An arginine on one helix of the target, terminase, places a positive charge among aromatic and aliphatic side chains. Our binder, a 122-residue nanobody, is modelled against this mixed surface.

Target sequence: MAKKKIPTVDTIKKRTIEDMESLGVYKKEYRDLIDIYADTYYSYLTAQKEFEEGGRQFETMTAAGNPKKSGIVDSIEKLRKDIIAYSDRLCLSPKSLETVTAEKQNKSTLASVLSKLE

Starting nanobody: EVQLLESGGGEVQPGGSLRLSCAASGSIGIVLEQSWYRQAPGKQREWVSTIGDLGGTEYAESVKGRFTISRDNAKNTLYLQMSSLRAEDTAVYYCARLYASPDPDYILLSYWGQGTLVTVKP

Computed backbone of the complex, before any changes:
């Protein structure tokens, strides 16, 4: 992981469009959401790399000396949820997944609310 | 390529305990989520529990307080400790992994195991 080059946002966007086209779900109306998804996916990979290179620190100290969740950990958790939410809204099915269910997304991410509006 | 192999299923009396394991071979990126699902005869597959990339856990309401998801990253293995088992927990249990790969050919891929049967005797 740490040795691989992170793809550019443009590369992720192009691949996402290709995946959507091969699934038959691509529409021009998704362009802005695809941009957001590609940025989010890139940010997630970058944050994971930074977390690993920074020694995987889960907590930092407040000025009062109490532990709190580190900013990078909080960011990674939010980005993970956003990746799932946006991919679901884009009607993406991961290549090997026939059975990722709406139930998991309904219970674990904000994406479950968005997928119901379709 | 990634393969997931579940083990630890079997027959148990109501109130009993089992520990399921899911060993992964291979890797294609960051393990974004690891989950357990189950499918009872004649029913749709349902979500049981998830452990996230940084260790946060979530549980279906029907198993909270009875099931514990955990992982051992060094052994590349996911676990489900099941306690206080009930007849309605009888199902085939599947593990699943969702990957976020930096390789653009493998963006956001998931893998499933073959399943392991848990039977709670009536």
């Amino acid at each position: 992981m740490a040795k691989k080059k992170i793809p550019t946002v443009d590369t992720i966007k192009k691949r996402t469009i290709e995946d959507m086209e091969s699934l038959g779900v691509y529409k021009k109306e998704y362009r802005d959401l695809i941009d957001i998804y590609a940025d989010t996916y890139y940010s997630y990979l970058t944050a994971q790399k930074e977390f690993e290179e920074g020694g995987r620190q889960f907590e930092t100290m407040t000025a009062a000396g109490n532990p709190k969740k580190s900013g990078i950990v909080d960011s990674i958790e939010k980005l993970r949820k956003d990746i799932i939410a946006y991919s679901d809204r884009l009607c993406l099915s991961p290549k090997s997944l026939e059975t990722v269910t709406a139930e998991k997304q309904n219970k674990s991410t904000l994406a479950s609310v968005l997928s119901k509006l379709e | 390529e990634v393969q997931l192999l579940e083990s630890g299923g079997g027959e148990v009396q109501p109130g009993g305990s089992l520990r399921l394991s899911c060993a992964a071979s291979g890797s294609i990126g960051i393990v974004l989520e690891q989950s357990w699902y189950r499918q009872a005869p004649g029913k749709q597959r349902e979500w049981v529990s998830t452990i996230g990339d940084l260790g946060g856990t979530e549980y279906a309401e029907s198993v909270k307080g009875r099931f514990t998801i955990s992982r051992d990253n060094a052994k590349n293995t996911l676990y489900l400790q099941m306690s206080s088992l009930r007849a309605e927990d009888t199902a085939v249990y599947y593990c699943a992994r969702l990957y976020a790969s930096p390789d653009p050919d493998y963006i956001l891929l998931s893998y499933w195991g073959q399943g392991t049967l848990v039977t709670v005797k009536p």

All structures and effects on binding here are computed predictions, not measurements. Numbering runs sequentially along each chain, without an antibody scheme.

At the start, that arginine, target R80, forms salt bridges with binder E33 in CDR1 and D53 in CDR2. Binder L54 rests on a hydrophobic patch, while CDR3 reaches target K4, R15 and Y41. Each round makes replacements in the nanobody and compares the variant with the baseline, the best design so far.

## Round 1

Are S to Y at position 101 and P to A at position 104 a favourable pair?

Result: No, they are predicted to be unfavourable. In the baseline's CDR3, the S101 backbone hydrogen-bonds to target Y41, while P104 rests on target T11 and bonds through its backbone to target R15. The variant cannot be placed reliably, so neither replacement can be singled out.

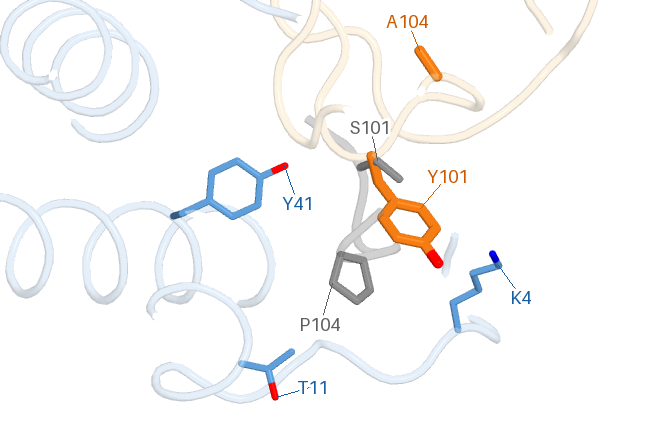
S to Y at position 101 and P to A at position 104 are overlaid on the baseline pose near target K4, T11 and Y41, with old side chains gray, new ones orange and target residues blue. Dashes in these pictures mark polar contacts in a single prediction; some don't hold up in repeat predictions, and the text doesn't count them.

## Round 2

If we introduce L to Y at position 54 and E to D at position 58, should we expect improvement?

Result: No, expect a large decline. Binder L54 nestles against target F51, F58, V73 and I76, whereas binder E58 has no lasting contact. The new pose is uncertain, but tyrosine's larger, hydroxyl-bearing ring may suit that greasy patch poorly.

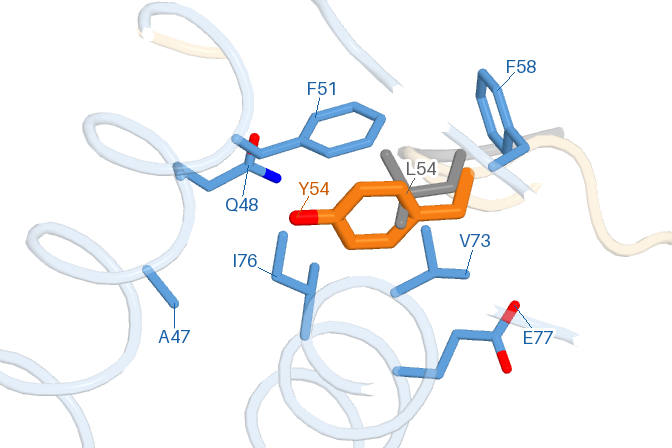
L to Y at position 54 is overlaid on the baseline pose near target F51, F58, V73 and I76.

## Round 3

Do D to M at position 53 and E to N at position 58 compromise binding?

Result: Yes, predicted binding suffers badly. Binder D53 hydrogen-bonds to target Y44 and Q48 and pairs with target R80. No dependable pose emerges, but uncharged methionine cannot reproduce that network, making it the likelier culprit.

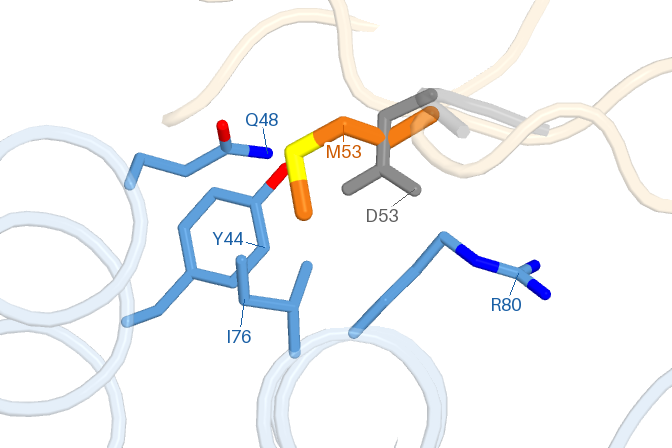
D to M at position 53 is overlaid on the baseline pose near target Y44, Q48 and R80.

## Round 4

Would a variant with P to Y at position 104 outcompete the baseline?

Result: No, it is predicted to lose by a wide margin. The proline meets target T11 and R15, and the tyrosine's placement is unresolved. This version of CDR3 may need proline's rigidity or lack room for an aromatic ring.

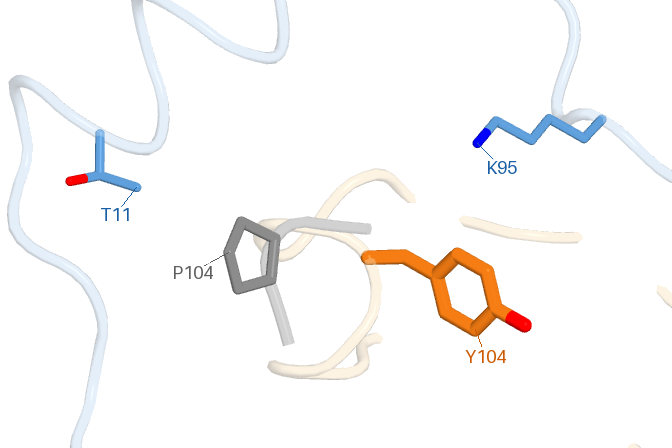
P to Y at position 104 is overlaid on the baseline pose near target T11 and K95.

## Round 5

In what direction, if any, would E to I at position 33 and G to R at position 52 move binding?

Result: Downward, in the prediction. Isoleucine cannot keep binder E33's salt bridge to target R80, and position 52, which grazes that arginine, gains a positive charge. Repulsion is plausible, though there is no trustworthy pose to confirm it.

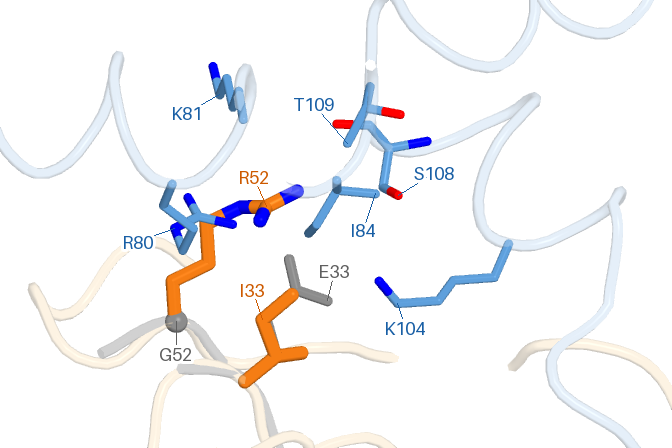
E to I at position 33 and G to R at position 52 are overlaid on the baseline pose near target R80, K81 and I84.

## Round 6

Is a variant with G to S at position 56 and D to G at position 105 worse than the baseline?

Result: No, it is predicted to be far better, and both replacements carry forward. Position 56, previously without a stable contact, now hydrogen-bonds to target R80. Position 105 goes from brushing target R15 and K95 to brushing target D19.

The nanobody also shifts: its E58 pairs with target K81 and its Y106 meets target P7, while its I30 and L32 lose some packing. The new hydrogen bond, glycine's flexibility or both could be responsible.

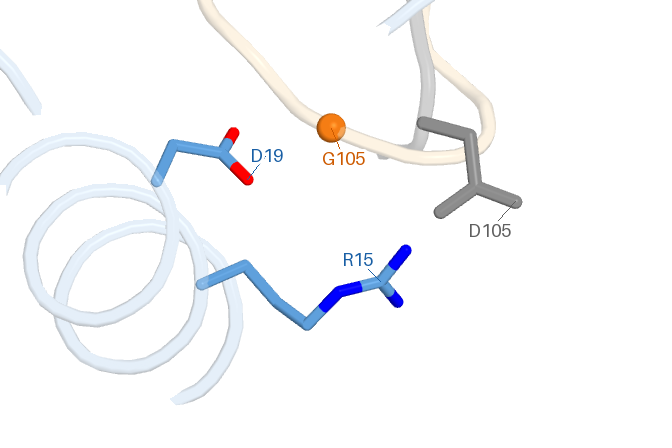
D to G at position 105 is shown near target R15 and D19.

## Round 7

Could you say whether L to I at position 108 is a favourable change?

Result: It is predicted to be unfavourable. This CDR3 leucine lies against target I83, I84 and S87. Isoleucine loses target I84, and in the shifted pose binder S56 loses its bond to target R80. Branching closer to the backbone probably fits this helix less well.

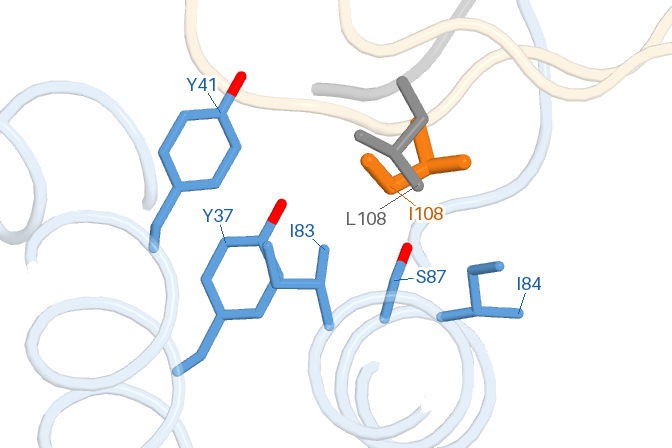
L to I at position 108 is shown near target I83, I84 and S87.

## Round 8

Should we expect L to A at position 54 and D to E at position 103 to improve the binder?

Result: No, expect a steep decline. Binder L54 covers target F51, V73 and I76, while binder D103 only skims target K4. The variant has no reliable pose, but alanine is probably too short to cover the patch.

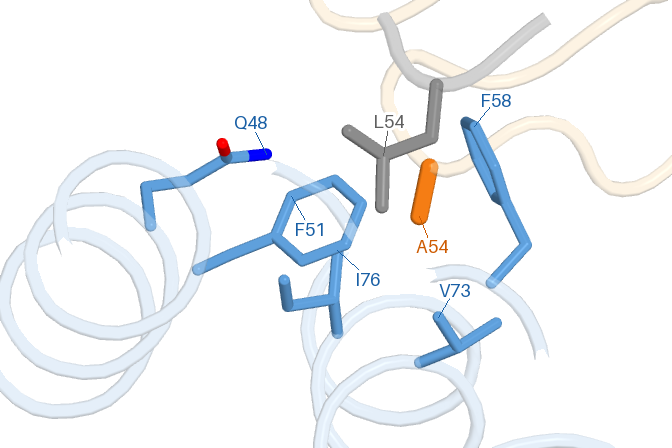
L to A at position 54 is shown near target F51, V73 and I76.

## Round 9

Do E to N at position 33 and L to T at position 54 compromise binding?

Result: Yes, severely, according to the prediction. Asparagine lacks the charge that pairs binder E33 with target R80, and threonine offers the hydrophobic patch a smaller, more polar surface. Either could matter, and the pose is too uncertain to decide.

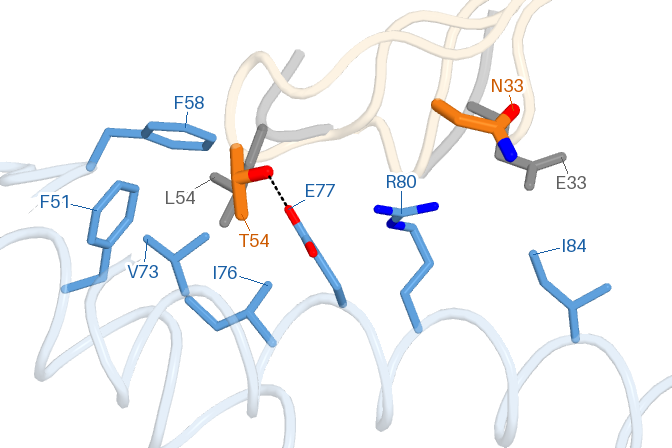
E to N at position 33 and L to T at position 54 are shown near target F51, I76, R80 and I84.

## Round 10

Would L to A at position 108 with S to T at position 110 outcompete the baseline?

Result: No, it is expected to lose heavily. Binder L108 lies along the helix bearing target I83 and I84, and binder S110 touches target P94. The new contacts are unknown, but lost leucine packing would agree with round 7.

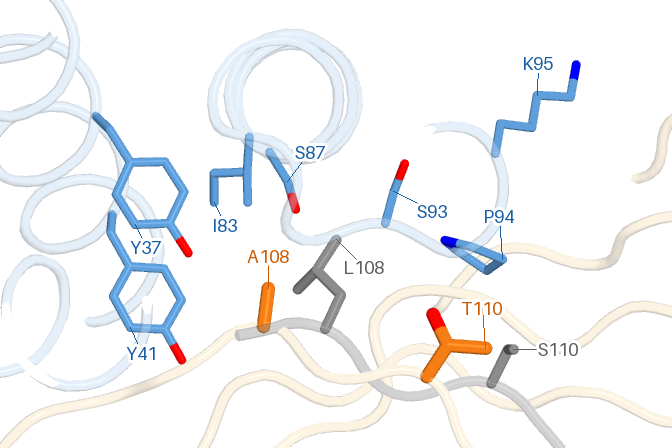
L to A at position 108 and S to T at position 110 are shown near target I83, S87 and P94.

## Round 11

Which way, if at all, would D to Y at position 103 and G to A at position 105 move binding?

Result: Sharply downward, as modelled. The old residues only graze target K4 and D19, respectively, and the variant cannot be positioned with confidence. The contacts do not explain so large a drop.

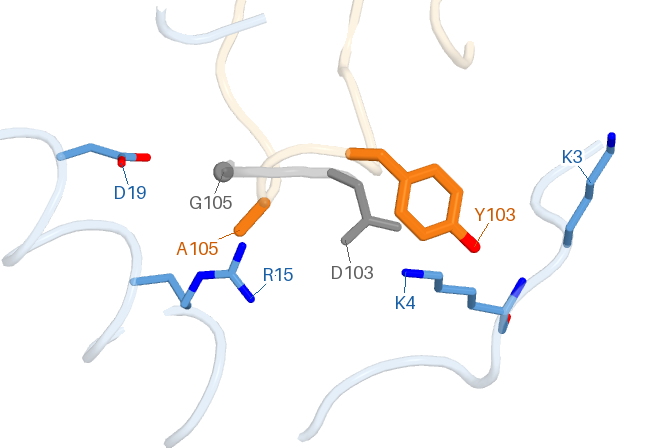
D to Y at position 103 and G to A at position 105 are overlaid on the baseline pose near target K4, R15 and D19.

## Round 12

Is a variant with G to R at position 52 and I to P at position 107 worse than the baseline?

Result: Yes, it is predicted to be far worse. Binder G52 borders target R80, and binder I107 leans on target D19 and L92. Without a credible new pose, both charge repulsion and a proline-distorted CDR3 remain possible causes.

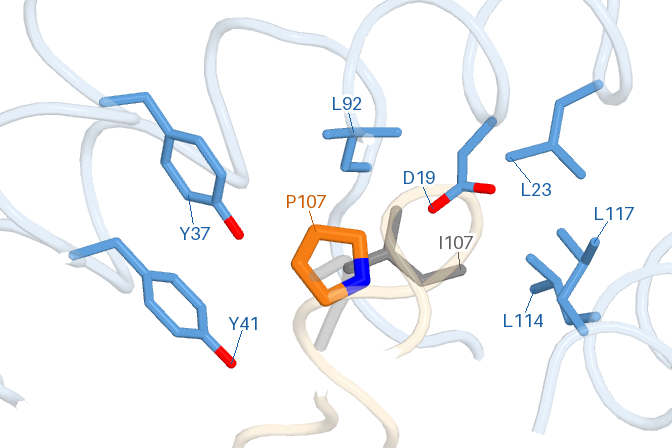
I to P at position 107 is overlaid on the baseline pose near target D19, Y41 and L92.

## Round 13

Do G to N at position 105 and Y to I at position 111 compromise binding?

Result: Yes, computed binding falls greatly. Binder N105 still brushes target D19 and now R15 too. As the pose shifts, position 111 gains packing on target L97, and binder S110 forms a backbone bond with target K95. These gains leave the decline unexplained, though this round and round 11 hint that the loop prefers glycine at 105.

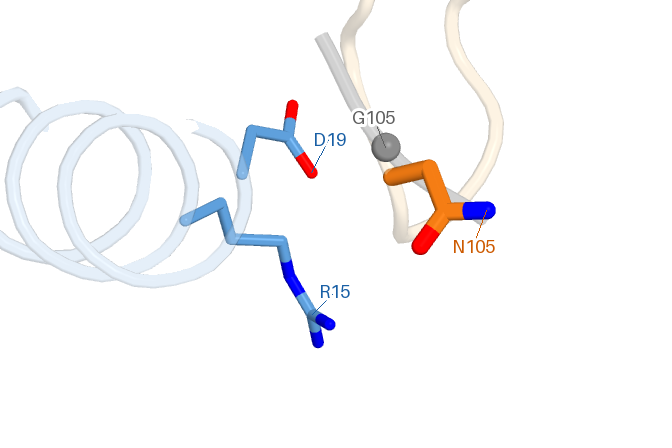
G to N at position 105 is shown near target R15 and D19.

## Round 14

If we introduce G to N at position 52 and P to Y at position 104, should we expect improvement?

Result: Yes, improvement is expected, and both join the baseline. Binder N52 packs against target R80, which glycine hardly reached. Binder Y104 merely skims target R15, giving up proline's backbone bond there and its contact with target L117. In the shifted pose, binder L54 gains target F58 but loses V73, and binder E33 loses its salt bridge.

The same tyrosine fares badly alone in round 4, so its effect seems to depend on N52, the round 6 replacements or both.

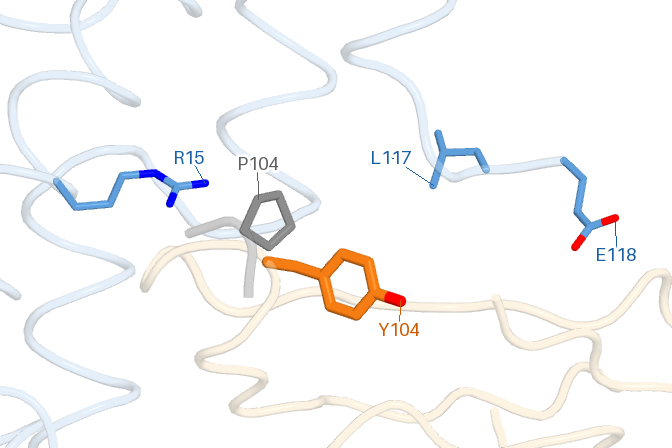
P to Y at position 104 is shown near target R15, L117 and E118.

## Round 15

Would you call N to S at position 52 with L to S at position 54 favourable?

Result: No, the prediction is strongly unfavourable. Position 52 still contacts target R80. Binder S54 keeps target F58 and hydrogen-bonds to target E77, but loses target F51 and I76, while binder D53 loses its bond to target Y44. A polar contact seems a poor substitute for hydrophobic burial here.

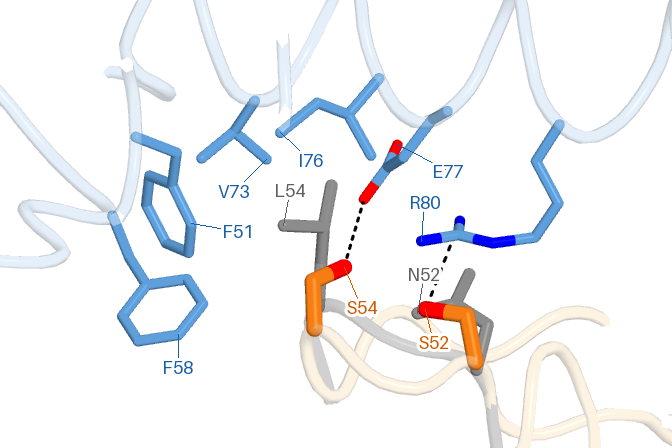
N to S at position 52 and L to S at position 54 are shown near target F51, F58, E77 and R80.

## Round 16

Would E to V at position 33 with S to Y at position 110 outcompete the baseline?

Result: No, it is predicted to fall far behind. Position 33 loses target I84, while binder Y110 keeps target P94 and adds V113. The pose moves, separating binder S101 from target Y41 and binder P102 from target L45. Those losses may outweigh the new packing.

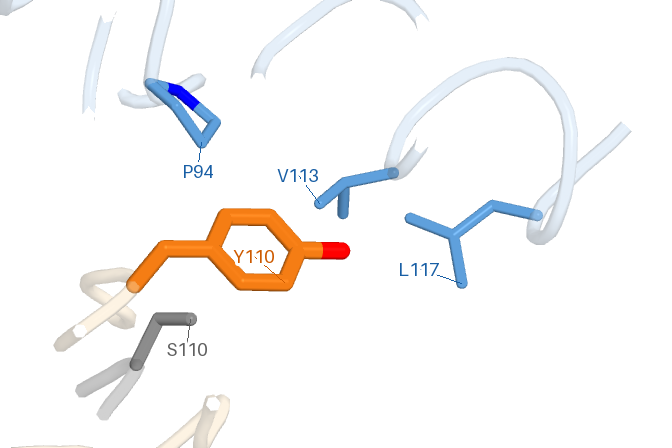
S to Y at position 110 is shown near target P94, V113 and L117.

## Round 17

In what direction, if any, would L to F at position 54 move binding?

Result: Downward, by computation. Phenylalanine keeps leucine's partners and adds target V73 and R80. However, the nanobody shifts, and despite new polar contacts elsewhere, its I30 and L32 leave target Y44. The larger ring may be accommodated at CDR1's expense.

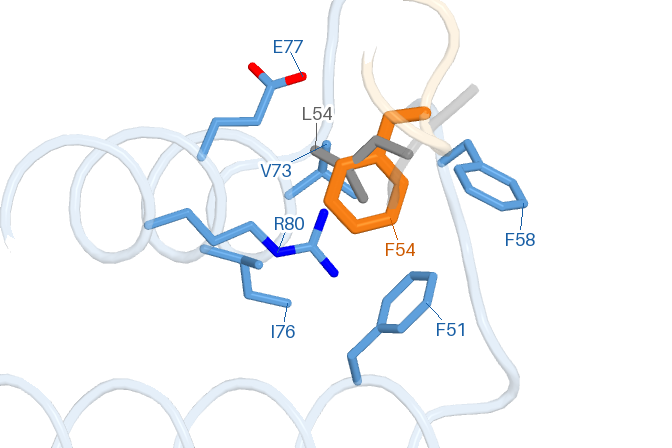
L to F at position 54 is shown near target F51, F58, V73 and R80.

## Round 18

Is a variant with P to L at position 102 worse than the baseline?

Result: No, it is predicted to be better and becomes the baseline. Leucine retains proline's contact with target L45 and also reaches target K4. Binder I107 gains a backbone bond to target Y41, although binder E33 leaves target I84. Longer reach or a freer backbone could explain the gain.

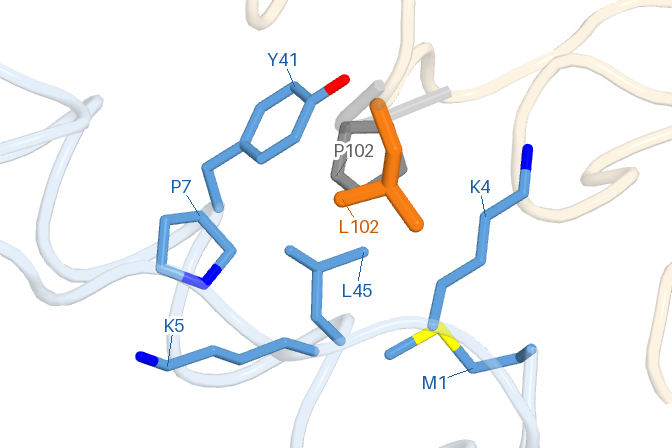
P to L at position 102 is shown near target K4, Y41 and L45.

## What this target wants

The best design comes from round 18 and is predicted to bind far better than the start. It carries N52, S56, L102, Y104 and G105.

Final nanobody: EVQLLESGGGEVQPGGSLRLSCAASGSIGIVLEQSWYRQAPGKQREWVSTINDLGSTEYAESVKGRFTISRDNAKNTLYLQMSSLRAEDTAVYYCARLYASLDYGYILLSYWGQGTLVTVKP

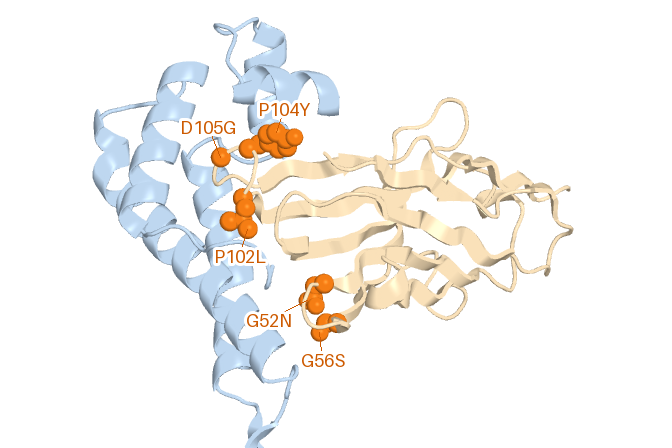
The final complex shows the target in pale blue and the binder in pale orange, with side chains that differ from the start as orange spheres.

Around target R80, the predictions favour acidic or neutral polar partners: binder D53, which also bonds to target Y44 and Q48, and binder N52. On the patch formed by target F51, F58 and I76, they favour leucine at binder position 54 over every smaller, polar or aromatic alternative tried, though only phenylalanine is tested alone. Binder I30 and L32 supply aliphatic packing on target Y44.

In CDR3, the predictions favour leucine at 102 against target K4 and L45, and leucine at 108 against target I83, I84 and S87, with the backbones of binder S101 and I107 bonding to target Y41. Binder S56 with G105, and N52 with Y104, are supported only as pairs.

The predictions discourage isoleucine or alanine at binder position 108. On evidence from paired replacements, they also discourage arginine at 52, proline at 107, and replacing binder D103, G105 or E33, even though E33 ends without a steady contact. Throughout, they favour a well-fitting interface as a whole over extra contacts from any one side chain.